Substitutions in a minibinder against an ArsR family transcriptional regulator

The target is an ArsR family transcriptional regulator: MTNRPDPPPSAATGDSGETGAVLAALADPTRRQVVALLAERGAATATSLARELPVTRQAVVQHLAVLKQAGVVRSEKSGRDVLFELEPASLTGAARWMDAVAARWDQRLATLKAMVEHDARETAG

Our starting binder is: ILEHFEAMEKRMEYLEKLVEELIKLGGKHLERALKILEQMAKDYEPGPKKIDKMIKEVKKAIAKQ

Folding the sequences together gives this model.
């Protein structure tokens, strides 16, 4: 009971595949800025987003297409405009995965830090 | 989610500093550090190529010992 199988680190599963697509789409800092603006405003057009970003409207359209393909955003027509908004369910799974990675990394960083401190004492002493 | 990416970037910067210090100090811990780096790279597969570079630098330092 104490040893459950860990999720496969690179195995293709439904949640792992969707999380991987979300994380790949968010690896770009500009796409993270797009997501941040959508989180603040709820919904926005590509034109509105471009006013807030140091990129062209055409670049924003391309970033939104990548985000939509990954399931991070959805779009709807509103009159003559296309409005984009976040898909929060896809972000929740990615956040949980990042938390698990961060926890493992923190343990490993602490071990490496201890090695540096131990060797530094020996060298200085 | 966005905060998670920022926090991981800070962890990456800290890792780089620790690796630089371990290489300067040298010694018996480099092989153990290499194994830890390889595990960290596997845990964060979308991670940057910086971990791969750090692994190469540690391997070079081990070979010089």

Every structure and every change in binding described here is computed rather than measured.

Candidate 1. We begin with D43→A in the binder's second helix, where the aspartate forms salt bridges with target R104 and R108. The sequence containing this substitution is predicted to bind far more loosely than the starting design, our first baseline. No reliable bound structure emerges. Presumably alanine leaves those arginines without a polar partner.

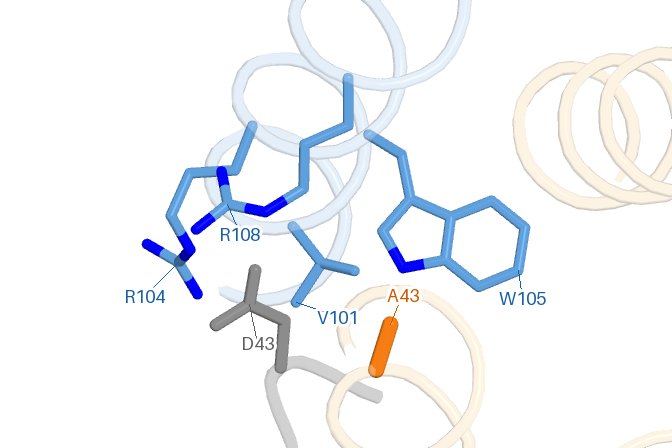
D43→A overlaid on the baseline pose near target R104 and R108, with the old side chain gray, the new one orange and target residues blue. Here and below, any dashes link polar atoms that lie close in one sampled model; the description keeps to bonds found in a majority of the models.

Candidate 2. Next come L2→Y and L22→E in the first helix. L2 rests on target R32, V35 and A36, and L22 on target M115 and V116. The predicted interface is far worse than the baseline's, and the binder cannot be placed with confidence. Tyrosine may be too bulky, or glutamate may bring a charge into a nonpolar patch; we cannot separate the two.

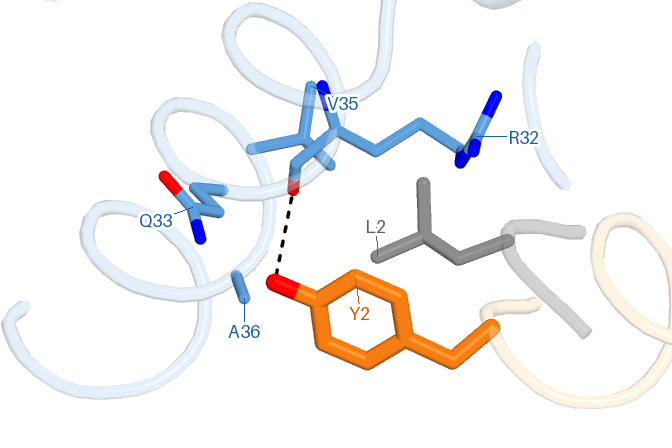
L2→Y beside target R32, Q33, V35 and A36.

Candidate 3. Here we pair E21→Y with Y44→E. In the first helix, E21 touches target V116; in the second, Y44 lies against target M98, V101 and W105. If these go ahead, the baseline is expected to remain the better binder. Y21 still meets target V116, but E44 finds no lasting contact, and binder M40 loses its backbone hydrogen bond to target W105. Stripping an aromatic ring from a hydrophobic surface is the likelier cause.

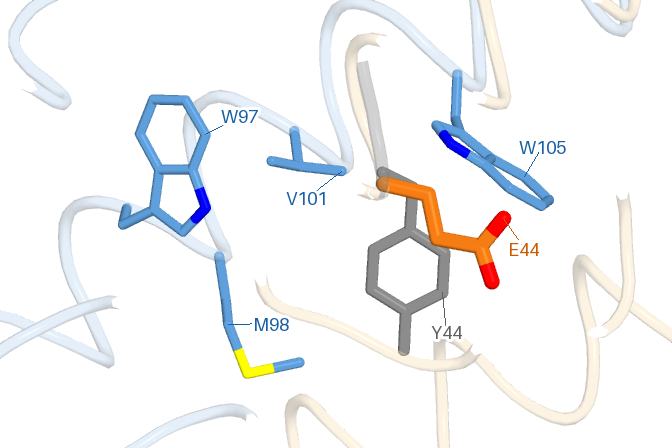
Y44→E beside target W97, M98, V101 and W105.

Candidate 4. Now take M40→I in the second helix. Besides its backbone hydrogen bond, this methionine nestles against target W105, R108 and L109. The isoleucine sequence is predicted to bind more loosely. I40 still touches target W105 and R108, but loses L109 and the hydrogen bond. A shorter, branched side chain probably cannot reach where flexible methionine does.

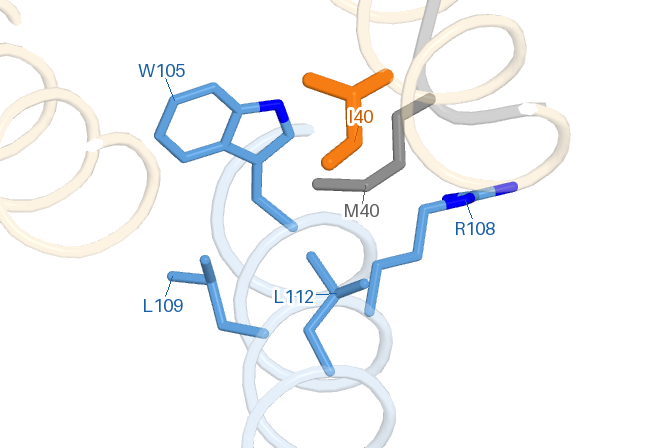
M40→I among target W105, R108, L109 and L112.

Candidate 5. We combine D43→Q, at the aspartate paired with target R104 and R108, and I51→V, where the third helix touches target W105. The modelled interface is about equal to the baseline's, so neither is kept. Q43 touches target R104 without salt bridges, and V51 still reaches W105. A neutral polar side chain may therefore be adequate beside the arginines.

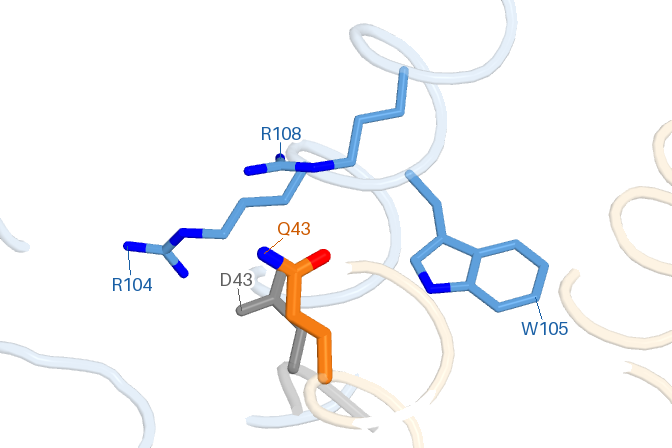
D43→Q beside target R104, W105 and R108.

Candidate 6. D43→W puts a large aromatic ring at that same arginine-facing position. If it goes ahead, the baseline is predicted to be much the better binder. We have no trustworthy complex to inspect, but tryptophan plausibly crowds the site while offering no negative charge.

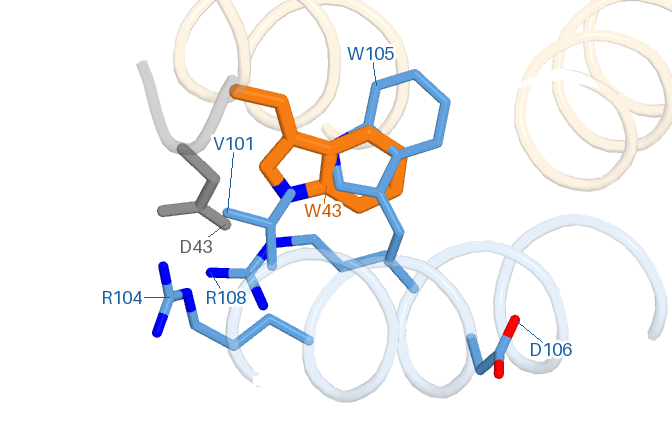
D43→W overlaid on the baseline pose near target R104, W105 and R108.

Candidate 7. This time D43→Q, facing target R104 and R108, accompanies L15→W, which replaces a first-helix leucine lying on target W105 and L109. The sequence containing both is predicted to bind far more loosely, and its placement is uncertain. Since Q43 is tolerated in candidate 5, suspicion falls on W15, which may be too large for the leucine's space.

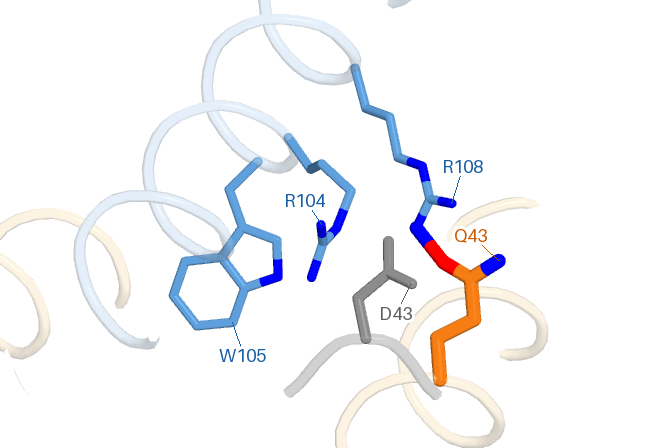
D43→Q with target R104, W105 and R108.

Candidate 8. With P46→M we move to the loop after the second helix, where proline only grazes target L23 and W97. The computed interface is better than the baseline's, and we carry M46 forward. Methionine reaches target T19, G20, L23 and W97, while binder M8 picks up target V101. The longer nonpolar side chain seems to cover surface that proline leaves largely unused.

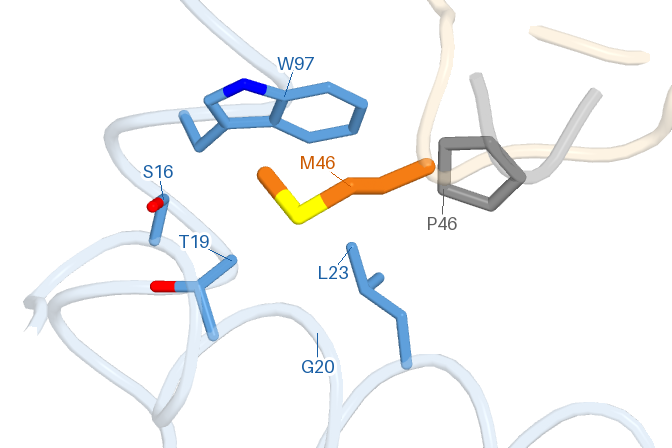
P46→M beside target S16, T19, G20, L23 and W97.

Candidate 9. Consider L25→A with A33→V. L25, in the first helix, contacts target V116, D119 and A120; A33, in the second, hardly reaches target L112 and M115. If both go ahead, we expect the baseline to be roughly matched, so it stays. A25 retains only target D119, while V33 and binder L22 gain contact with target L112. Losses and gains may cancel, or both may be minor.

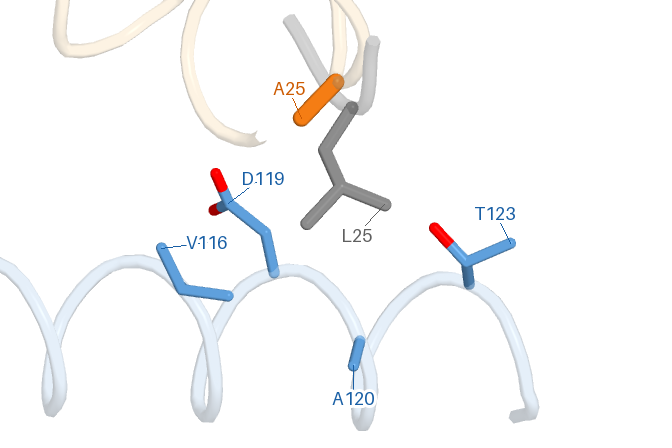
L25→A beside target V116, D119, A120 and T123.

Candidate 10. Next are H4→Q and Q39→E. H4, in the first helix, touches target A95 and M98 and hydrogen bonds to D99; Q39, in the second, hydrogen bonds to target R108. This sequence is predicted to bind with essentially unchanged tightness, and neither substitution is kept. Q4 preserves the histidine's contacts, and E39 forms a salt bridge with target R108. Trading one polar interaction for another apparently adds little here.

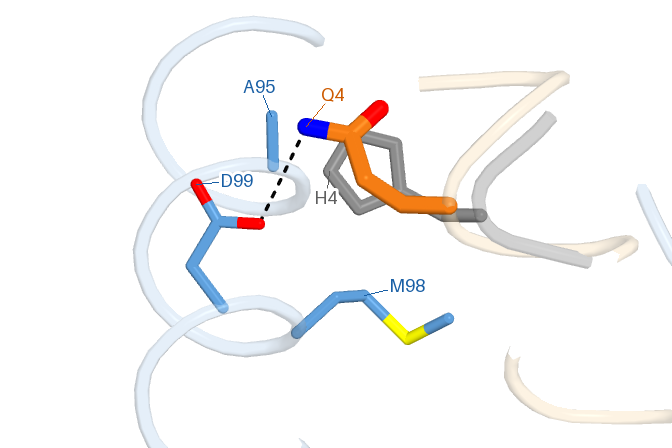
H4→Q beside target A95, M98 and D99.

Candidate 11. H4→R, on its own, replaces the histidine that hydrogen bonds to target D99. The predicted interface is about as good as that of the baseline, which stands. Arginine keeps the contacts with target A95 and M98 and forms a salt bridge with D99. The cost of taking water away from the charges may offset their attraction.

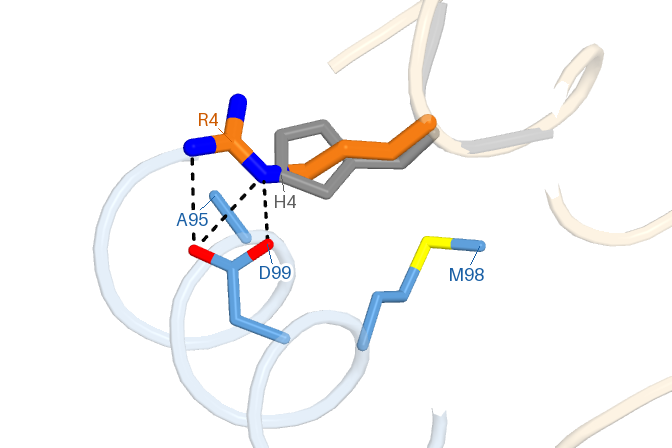
H4→R beside target A95, M98 and D99.

Candidate 12. One position along, F5→L removes a ring that contacts target L23, L26, R32 and M98. If it goes ahead, the baseline is predicted to be outperformed, so L5 joins the design. Leucine keeps target L26, R32 and M98 and gives up L23. The contacts alone do not explain the gain; perhaps the smaller side chain fits with less strain.

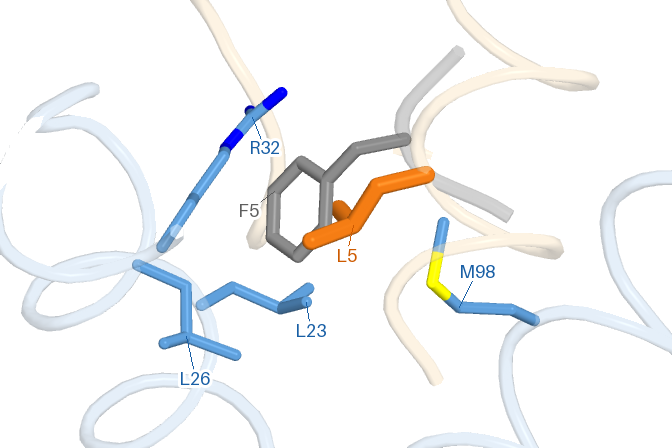
F5→L among target L23, L26, R32 and M98.

Candidate 13. M46→P returns proline to the loop, where methionine now touches target S16, T19, G20 and W97. The proline sequence is predicted to bind more loosely. Of those partners, only G20 and W97 remain. This agrees with candidate 8 and supports the idea that reach matters here.

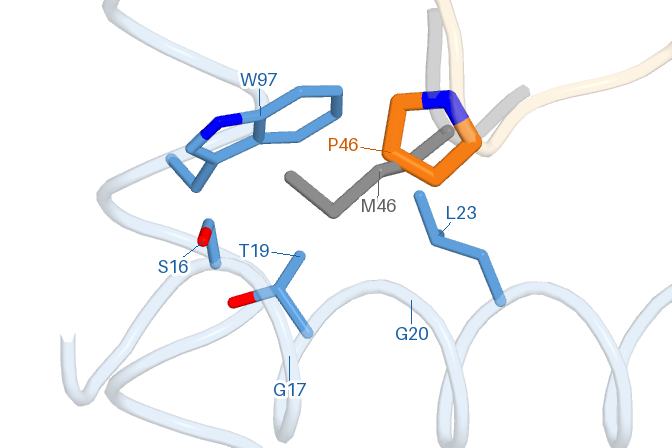
M46→P beside target S16, T19, G20 and W97.

Candidate 14. We pair H4→R with D43→E. In this baseline, H4 hydrogen bonds to target D99, while D43 touches target R104 and forms a salt bridge with R108. The modelled interface is better than the baseline's, and both are carried forward. R4 forms a salt bridge with target D99; E43 keeps the bridge to target R108 and lies against both arginines. Because H4→R alone makes little difference on an earlier baseline, glutamate's extra length is the likelier explanation, though the two may cooperate.

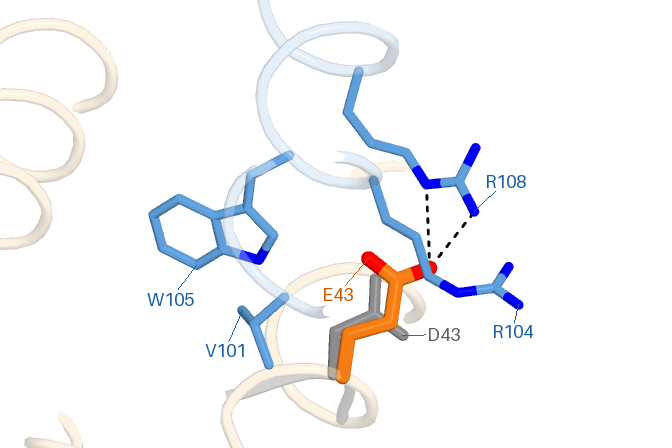
D43→E beside target V101, R104, W105 and R108.

Candidate 15. H29→S shortens a second-helix residue that touches target M115, H118 and D119 and hydrogen bonds to the last. If it goes ahead, the baseline is expected to be about matched, so H29 stays. Serine retains target M115 and the hydrogen bond, which suggests that the ring's additional contacts contribute little.

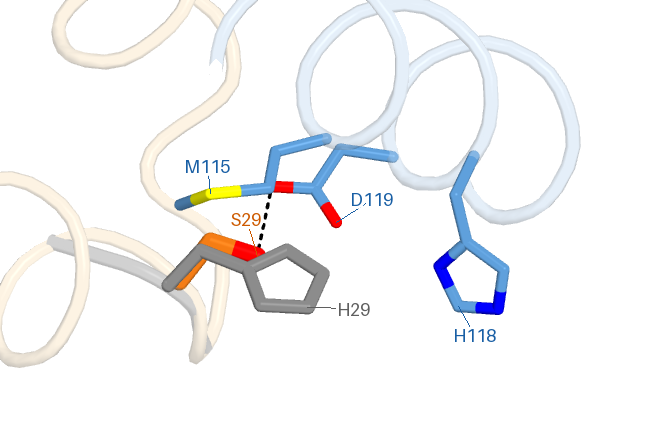
H29→S beside target M115, H118 and D119.

Candidate 16. I51→V, now alone, trims the third-helix residue touching target W105. The valine sequence is predicted to bind about as tightly, and we keep I51. V51 still meets target W105, so the missing methyl group seems dispensable. Binder H29 also loses its hydrogen bond to target D99, without evident cost.

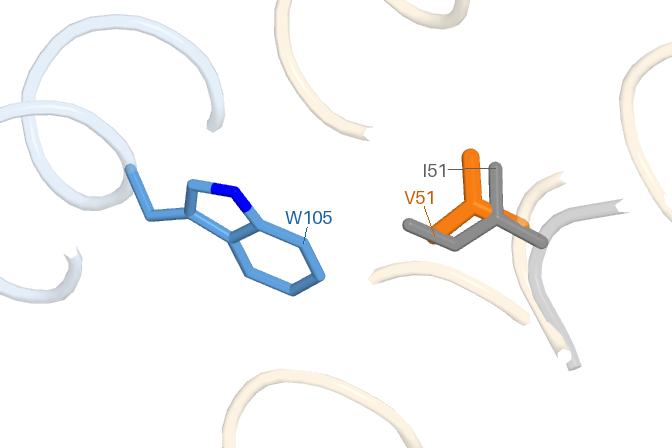
I51→V beside target W105.

Candidate 17. Now we make Q39→N and E43→K. Q39 rests on target R108, while E43 touches target R104 and pairs with the charge of R108. The computed interface is far worse than the baseline's. N39 hydrogen bonds to target R108, but K43 merely brushes target P9 and R104. Binder M40 also loses its hydrogen bond to target W105 and its contact with L109. Repulsion between lysine and the arginines is the probable cause, although N39 may contribute.

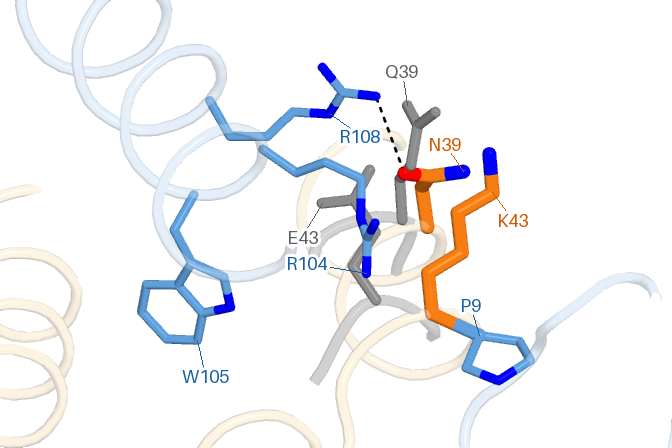
E43→K and Q39→N with target P9, R104, W105 and R108.

Candidate 18. L5→M changes the first-helix leucine that sits against target L26, R32 and M98. If it goes ahead, the baseline is predicted to remain the better binder. Methionine keeps those partners and also reaches target L23, as phenylalanine does. Both fare worse than leucine, so shape probably matters more here than added contact.

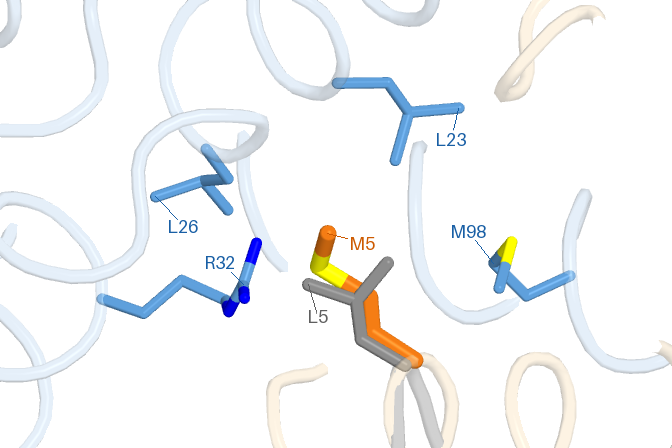
L5→M among target L23, L26, R32 and M98.

The best design overall is candidate 14, which carries H4→R, F5→L, D43→E and P46→M. Its interface is confidently modelled, and it is predicted to bind far better than the start.

Its sequence is: ILERLEAMEKRMEYLEKLVEELIKLGGKHLERALKILEQMAKEYEMGPKKIDKMIKEVKKAIAKQ

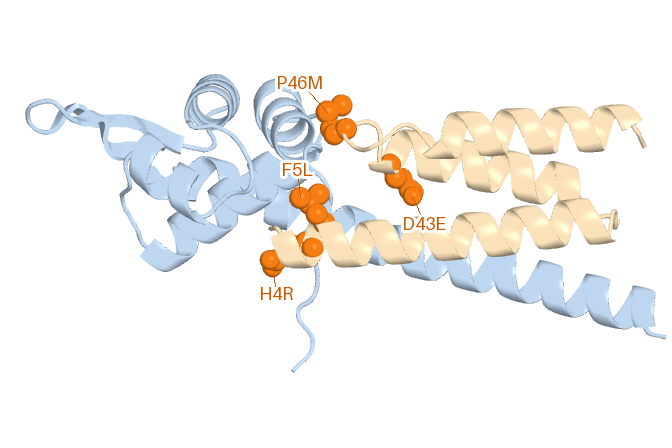
The final complex, with the target pale blue, the binder pale orange and side chains that differ from the start as orange spheres.

So what does this target want? The predictions favor a long hydrophobic face against the target's helical stretch from A94 to T123. Binder M8, M12, L15, M40 and Y44 gather around target W105, while binder L18, L22 and I36 continue toward target L112, M115 and V116. They favor flexible methionine at binder position 40, probably an aromatic ring at 44, leucine over phenylalanine or methionine at 5, and methionine over proline at 46, reaching toward target G20 and W97.

Beside target R104 and R108, the predictions favor an acidic or neutral polar residue at binder position 43, with glutamate, alongside binder R4, ranking best. Binder positions 4, 29 and 51 tolerate the alternatives tried. The predictions argue against alanine, tryptophan and probably lysine at 43. Less certainly, because these substitutions come paired with others, they also argue against extra bulk at 2 or 15 and negative charge at 22 or 44.